Substitutions in a minibinder against a DUF4130 protein

The target is a DUF4130 domain-containing protein from Euryarchaeota, possibly just one domain of it. The site combines several strands with neighboring helices and loops, offering hydrophobic side chains among arginines.

Target sequence: MRVPDDYCRYLVMHAKSSERLLARTEGLTALDLEVSTSPEAVSLRRMVYAVMSEVHRMKAFVRLRPLGDRVLWGYMKPRHKIGEHTSEHFARRNPGTIIVLGNGAESWTAFFRQDRMMRIHGAGLNETLDRLKSALKISEEEKGADAEGARANAQDIDDIWQTYYDSQYCPERKNLQAFRQRMPARDQEAAGLQLMQKKREMTLEDFRQQ

Starting 65-residue minibinder: NEDEDDEDFSPEDLEGLDELMEFIEEDGPSAGFDFSGFTRQDYKEFLRDMGMSPKTFLELLKAFQ

This is the structural model for those sequences.
């Protein structure tokens, strides 16, 4: 993994980021940070890598689920401040659909259409989804039918999602064992994957093409 | 695109749209809202696609503060 030219963007997202930390990057190029053996440069480089690694894993492991026809939502409790960046990623891959990622404390909503991006950092995931349900007039009858089908389909969707993550992250299924062994349990919990570890992964590409 | 969507909105909805855009411009950045590049037409198309009135969307955004 190389330090990217725009590495400061990742430092801003780090959980321990501060204005003082960012001031220490003044005059340091990505190459300087990549090759230096000074303790400060090593520390900054490791912070950049930590954020990039979490972003990569969340993009691979977040499970998007439908709420009506216009919303895709997923559970995400990251360690670093990557919510906006991650929600934008999914919005760009799903133009015209509202993306909501979040957890019990906060959520990140993104919507992308025709080079326009809407971003909202707000309330917890369930509250945000409940308010979107009301605002989009998603009926309780439609929700109830989706919920029953979603429970039966949630097991099937979970299998599809596990297969998709395996195929995208480990393009051939032969790498599934190595992938699961390398991913820390905390990153799996952050993406809400613990309930799905017993099943195949579903790909995001298959989900979008629905 | 410019004038066609105004014909589909009631005077009350057009007033609500102006209130929505003013709120986003004035309070959006501090409240964590970023609608970069959204024109008045983009808001109208978004709201039409979502089946949501401008005032409903404004109330939704205020609830996130």
């Amino acid at each position: 993994m190389r330090v990217p030219d725009d590495y400061c963007r990742y430092l801003v997202m780090h959980a321990k980021s501060s204005e003082r930390l960012l001031a220490r990057t003044e005059g340091l190029t990505a190459l300087d940070l990549e090759v230096s053996t000074s303790p400060e440069a090593v520390s900054l480089r490791r912070m950049v890598y930590a954020v990039m690694s979490e972003v990569h894993r969340m993009k691979a492991f977040v499970r998007l689920r439908p709420l009506g026809d216009r919303v895709l939502w997923g559970y995400m409790k990251p360690r670093h401040k990557i919510g906006e960046h991650t929600s934008e990623h999914f919005a760009r891959r799903n133009p015209g659909t509202i993306i909501v990622l979040g957890n019990g404390a906060e959520s990140w909503t993104a919507f992308f259409r025709q080079d326009r991006m809407m971003r909202i950092h707000g309330a917890g995931l369930n509250e945000t989804l409940d308010r979107l349900k009301s605002a989009l007039k998603i009926s309780e009858e439609e929700k109830g039918a989706d919920a029953e089908g979603a429970r039966a389909n949630a097991q099937d969707i979970d299998d599809i999602w596990q297969t998709y993550y395996d195929s995208q992250y480990c393009p051939e299924r032969k790498n599934l064992q190595a992938f699961r062994q390398r991913m820390p349990a905390r990153d799996q919990e952050a993406a809400g994957l613990q309930l799905m570890q017993k099943k195949r992964e579903m790909t995001l590409e298959d989900f979008r093409q629905q | 695109n410019e004038d066609e969507d105004d014909e589909d909105f009631s005077p009350e909805d057009l007033e609500g749209l102006d209130e929505l855009m003013e709120f986003i411009e004035e309070d959006g950045p501090s409240a964590g809202f970023d609608f970069s590049g959204f024109t008045r037409q983009d808001y109208k198309e978004f709201l039409r696609d979502m089946g949501m009135s401008p005032k409903t969307f404004l109330e939704l955004l205020k609830a996130f503060q």

The binder lays its loop at positions 32–38 along target residues R116 to H121. Its helix 3 covers target I98 and F111, and its helix 4 meets target I120, T128, R131 and A135. All structures and binding effects here come from computation, not measurement. Each variant is made from, and compared with, the best design so far, called the template.

1. Q: Binder F64, in helix 4, rests against target I120, T128 and R131. What does F64L do? A: It ranks worse and is set aside. The variant has no reliable pose, but leucine may give up the ring's packing without adding anything in return.

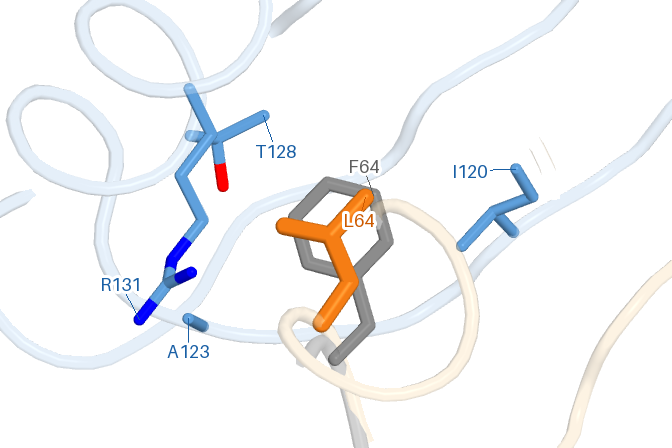
F64L laid onto the earlier design's pose, with the old side chain gray, the new one orange, and target I120, A123, T128 and R131 blue. Throughout, dashed lines are the polar contacts of just the one model drawn; some don't hold up in repeat predictions, and the text doesn't count them.

2. Q: In the binder's loop, F35 touches target M118 and I120. How does F35S fare? A: Predicted binding is stronger, and this becomes the template. S35 still touches target M118, which binder F33 and Y43 now also reach, and binder F64 gains a backbone hydrogen bond with target A123. The smaller residue may let its neighbors settle closer.

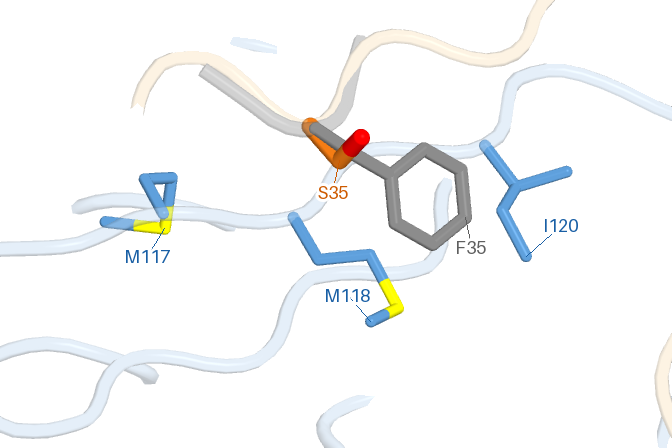
F35S beside target M117, M118 and I120.

3. Q: Binder F46, in helix 3, sits on target I98, F111 and M118. What follows from F46V? A: The predicted loss is large, so F46 stays. No dependable pose emerges; valine is probably too short to cover this hydrophobic patch.

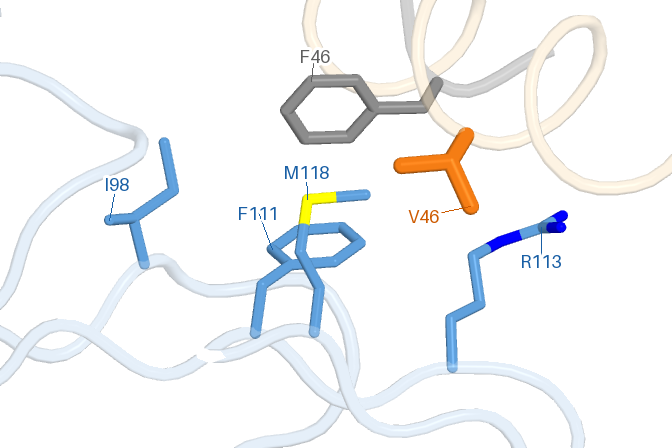
F46V with target I98, F111, R113 and M118.

4. Q: Binder D42, in helix 3, forms a salt bridge with target R116, while binder F64 contacts target I120, A123, T128 and R131. What happens with D42R and F64E together? A: The pair ranks far worse and is dropped. The pose is uncertain. R42 may repel target R116, and E64 may place a charge against target I120, but their effects cannot be separated.

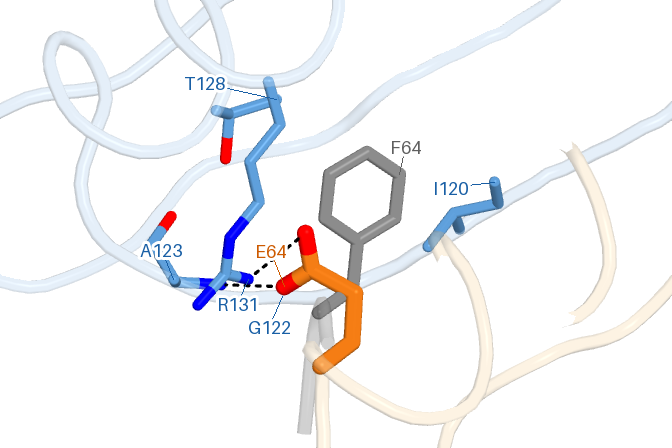
F64E among target I120, A123, T128 and R131.

5. Q: The binder's loop residue S35 lies against target M118. How does S35V compare? A: Predicted binding is much weaker, and serine is kept. There is no trustworthy pose to inspect. Size alone is an unlikely cause, since phenylalanine fits here in the starting design; valine's branching next to the backbone may disfavor the loop's shape.

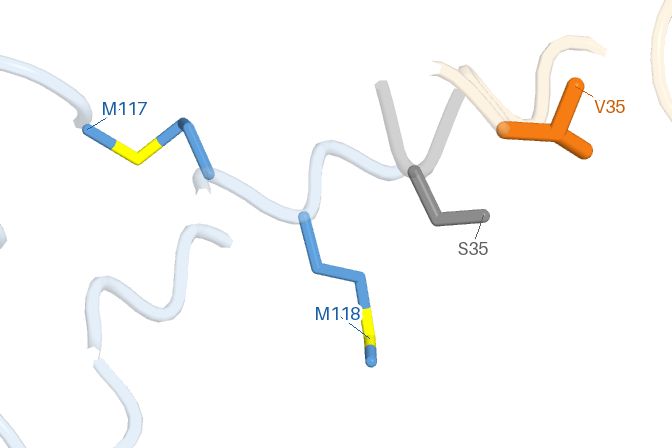
S35V next to target M117 and M118.

6. Q: Binder M50, in helix 3, reaches target R70, I98, F111 and L136, and binder F64 meets target I120, A123, T128 and R131. What do M50I and F64K do together? A: They bring a large predicted loss, and neither is retained. The binder cannot be placed reliably. Isoleucine may lack methionine's flexible reach, or lysine may be repelled by target R131, or both.

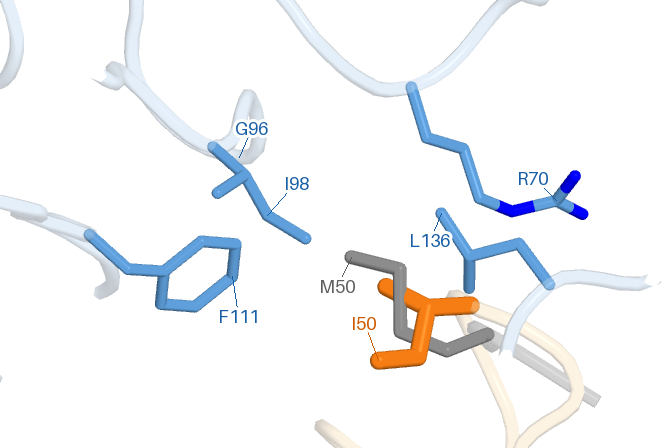
M50I with target R70, I98, F111 and L136.

7. Q: Binder E45, in helix 3, only grazes target R113 and Q114. What is the effect of E45Y? A: It is predicted to be very harmful, so the template stands. The variant lacks a convincing pose, and such light contacts do not explain the result. Glutamate's charge may matter, since it pairs with target R113 in the starting design.

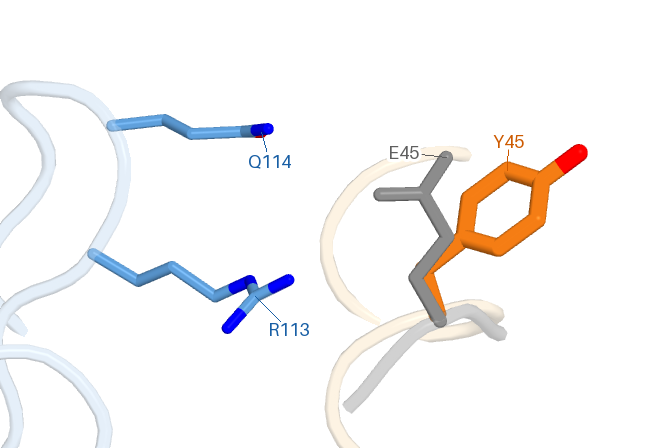
E45Y near target R113 and Q114.

8. Q: Binder F64 leans on target I120, T128 and R131, and its backbone bonds to that of target A123. Where does F64Y rank? A: About level with the template, which keeps F64. Tyrosine still covers target I120 and T128 but loses the other contacts, suggesting that the shared ring does much the same job.

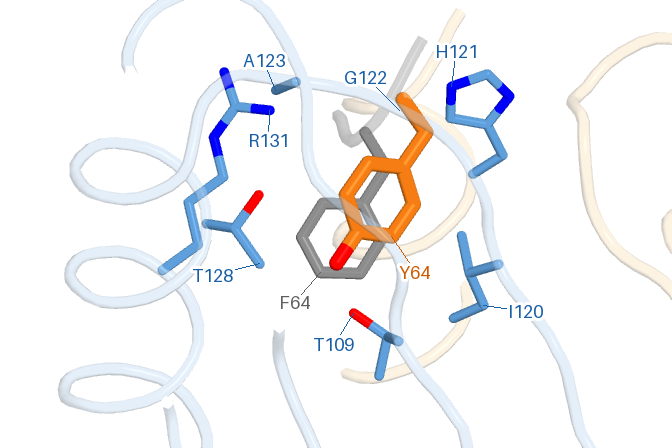
F64Y beside target I120, A123, T128 and R131.

9. Q: In helix 3, binder Y43 touches target M118. What comes of Y43I? A: It ranks far worse, and tyrosine remains. The pose is unresolved. Shorter, branched isoleucine may fail to reach target M118 or may unsettle the binder's own fold.

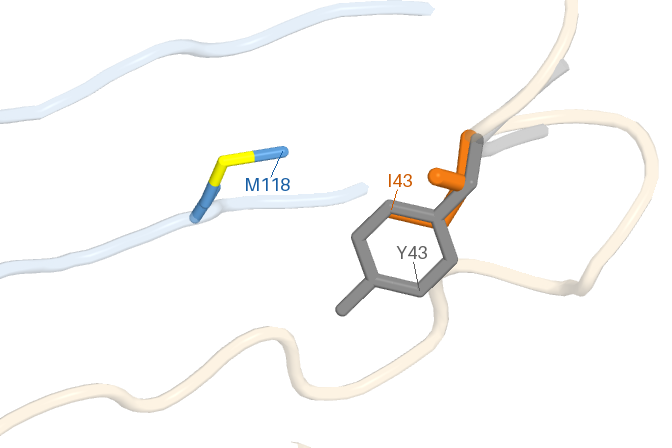
Y43I with target M118.

10. Q: The binder's loop residue F33 covers target M118 and I120, and binder D42 pairs with target R116. How do F33D and D42Y fare together? A: Predicted binding is far weaker, and both are discarded. No credible pose results. A charge on a hydrophobic surface and a lost salt bridge are both plausible causes, though neither is isolated.

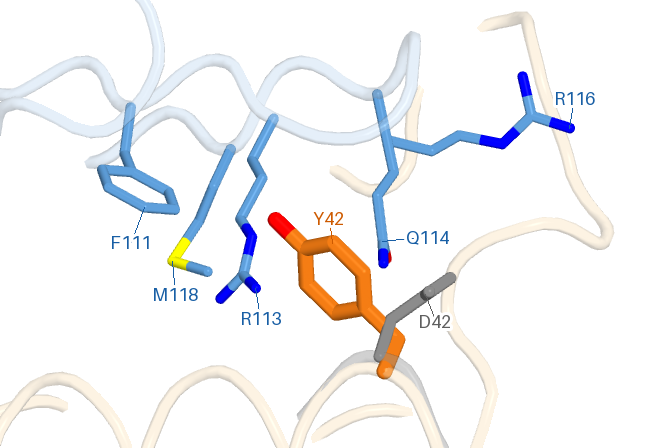
D42Y near target F111, R113, R116 and M118.

11. Q: Binder F64 has its ring against target I120, T128 and R131, and a backbone hydrogen bond to target A123. What does F64Q do? A: It gives a large predicted gain and becomes the template. Q64 keeps the backbone bond and the packing against target I120 and T128, adding hydrogen bonds to target T128 and the A123 backbone. Binder L60 shifts from target R131 to L132. Glutamine probably satisfies polar groups that phenylalanine, leucine and tyrosine leave unpaired.

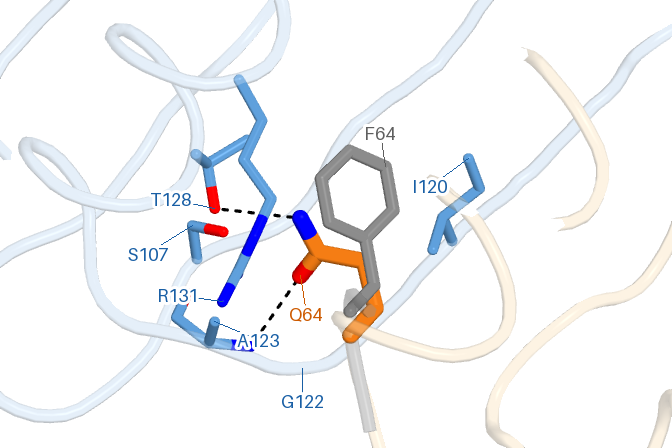
F64Q among target I120, A123, T128 and R131.

12. Q: In the binder's loop, S35 touches target M118, and F38 touches target F111, R116, M117 and M118. What happens with S35F and F38W? A: The pair ranks better and is carried forward. Both positions keep their packing partners, and W38 adds a hydrogen bond to the target M117 backbone. Binder D34 and Q64 gain packing against target R119 and G122, respectively, while binder F33, Y43 and F57 leave target M118. Tryptophan's ring NH may explain the gain, but W38 is not tested alone.

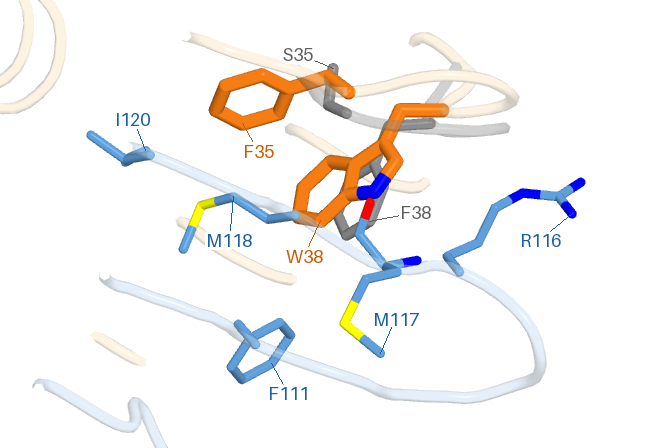
F38W and S35F with target F111, R116, M117, M118 and I120.

13. Q: Binder L61, in helix 4, contacts target I120. How does L61F compare? A: The predicted loss is large, so leucine stays. F61 reaches target T109 as well as I120, and binder F57 and Q64 gain packing against target M118 and A123, respectively. However, binder Q64 loses target I120, and binder A63 loses target R131. The larger ring may push the end of helix 4 out of position.

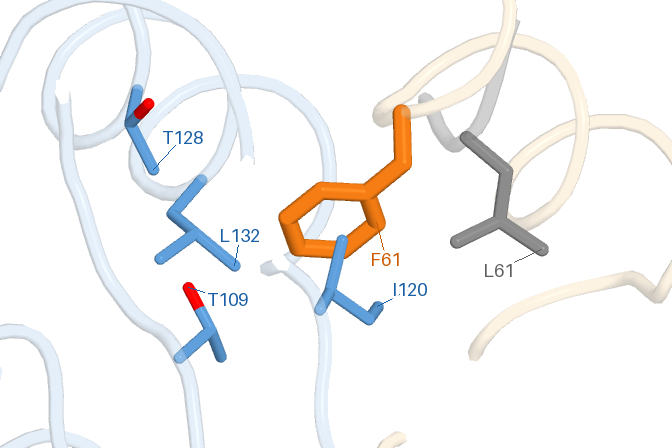
L61F beside target T109, I120, T128 and L132.

14. Q: Binder Q64 lies against target I120 and G122 and hydrogen-bonds to target T128 and the A123 backbone. What follows from Q64R? A: Predicted binding is much weaker, and glutamine is retained. R64 touches target I120 and bonds to target S107, T109 and T128, but no longer to A123. Binder W38 also loses its packing against target M117. The new bonds apparently do not make up for this, and positive charge may suit the arginine-rich site poorly.

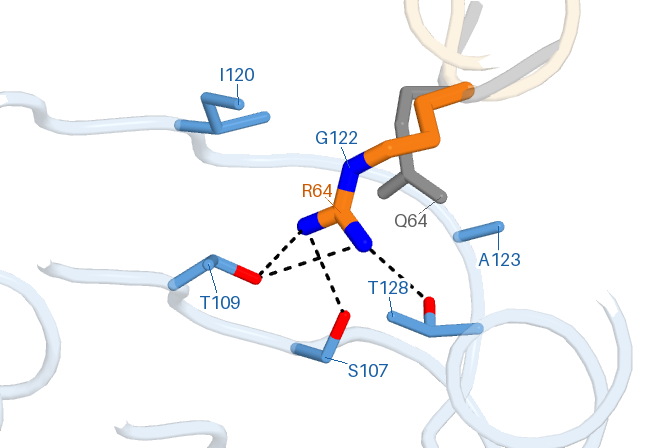
Q64R with target S107, T109, I120, A123 and T128.

15. Q: Binder D49, in helix 3, forms a salt bridge with target R113, while the binder's terminal Q65 has no lasting target contact. What do D49N and Q65S do? A: The pair is predicted to be harmful and is not kept. N49 loses the salt bridge and makes a backbone hydrogen bond to target R70, while S65 finds no regular partner. Binder Q64 shifts its packing from target G122 to T128. The lost charge pair is the likelier cause, although the substitutions are not separated.

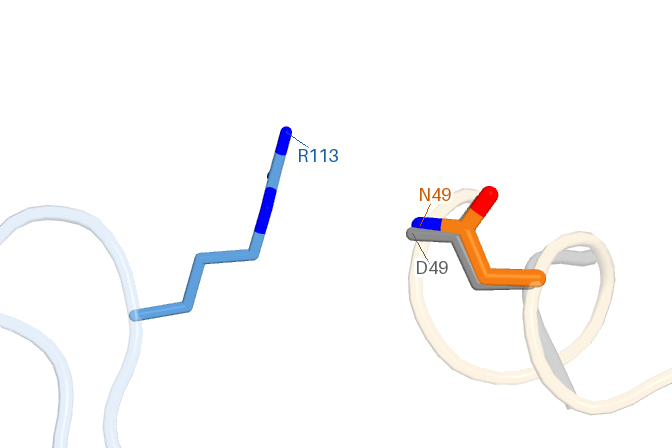
D49N next to target R113.

The best design overall is variant 12, which ranks far better than the start. It carries F38W and F64Q, with position 35 back at phenylalanine, and its interface is predicted with confidence.

Final sequence: NEDEDDEDFSPEDLEGLDELMEFIEEDGPSAGFDFSGWTRQDYKEFLRDMGMSPKTFLELLKAQQ

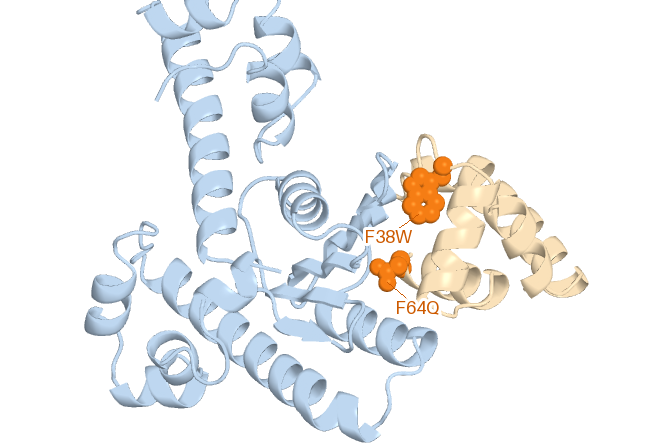
The final complex, with the target pale blue, the binder pale orange, and the side chains changed by F38W and F64Q as orange spheres.

The predictions favor a binder whose loop follows the target's strand, with backbone hydrogen bonds from G32 and D34 to target H121 and R119. Aromatic F33 and W38 cover the adjoining surface, and W38 also bonds to the target backbone. Position 35 accommodates serine, or phenylalanine alongside W38. In helix 3, they favor large hydrophobic residues, F46 and M50, over target I98 and F111, together with Y43 and acidic D42, E45 and D49 facing target R116 and R113. The evidence for F33, W38, D42, D49 and M50 rests on contacts and paired substitutions.

In helix 4, the predictions favor leucine at 61 and glutamine at 64, a neutral side chain that can both pack against target I120 and bond to target A123 and T128. They disfavor valine at 35 or 46, isoleucine at 43, tyrosine at 45, phenylalanine at 61, and leucine or arginine at 64.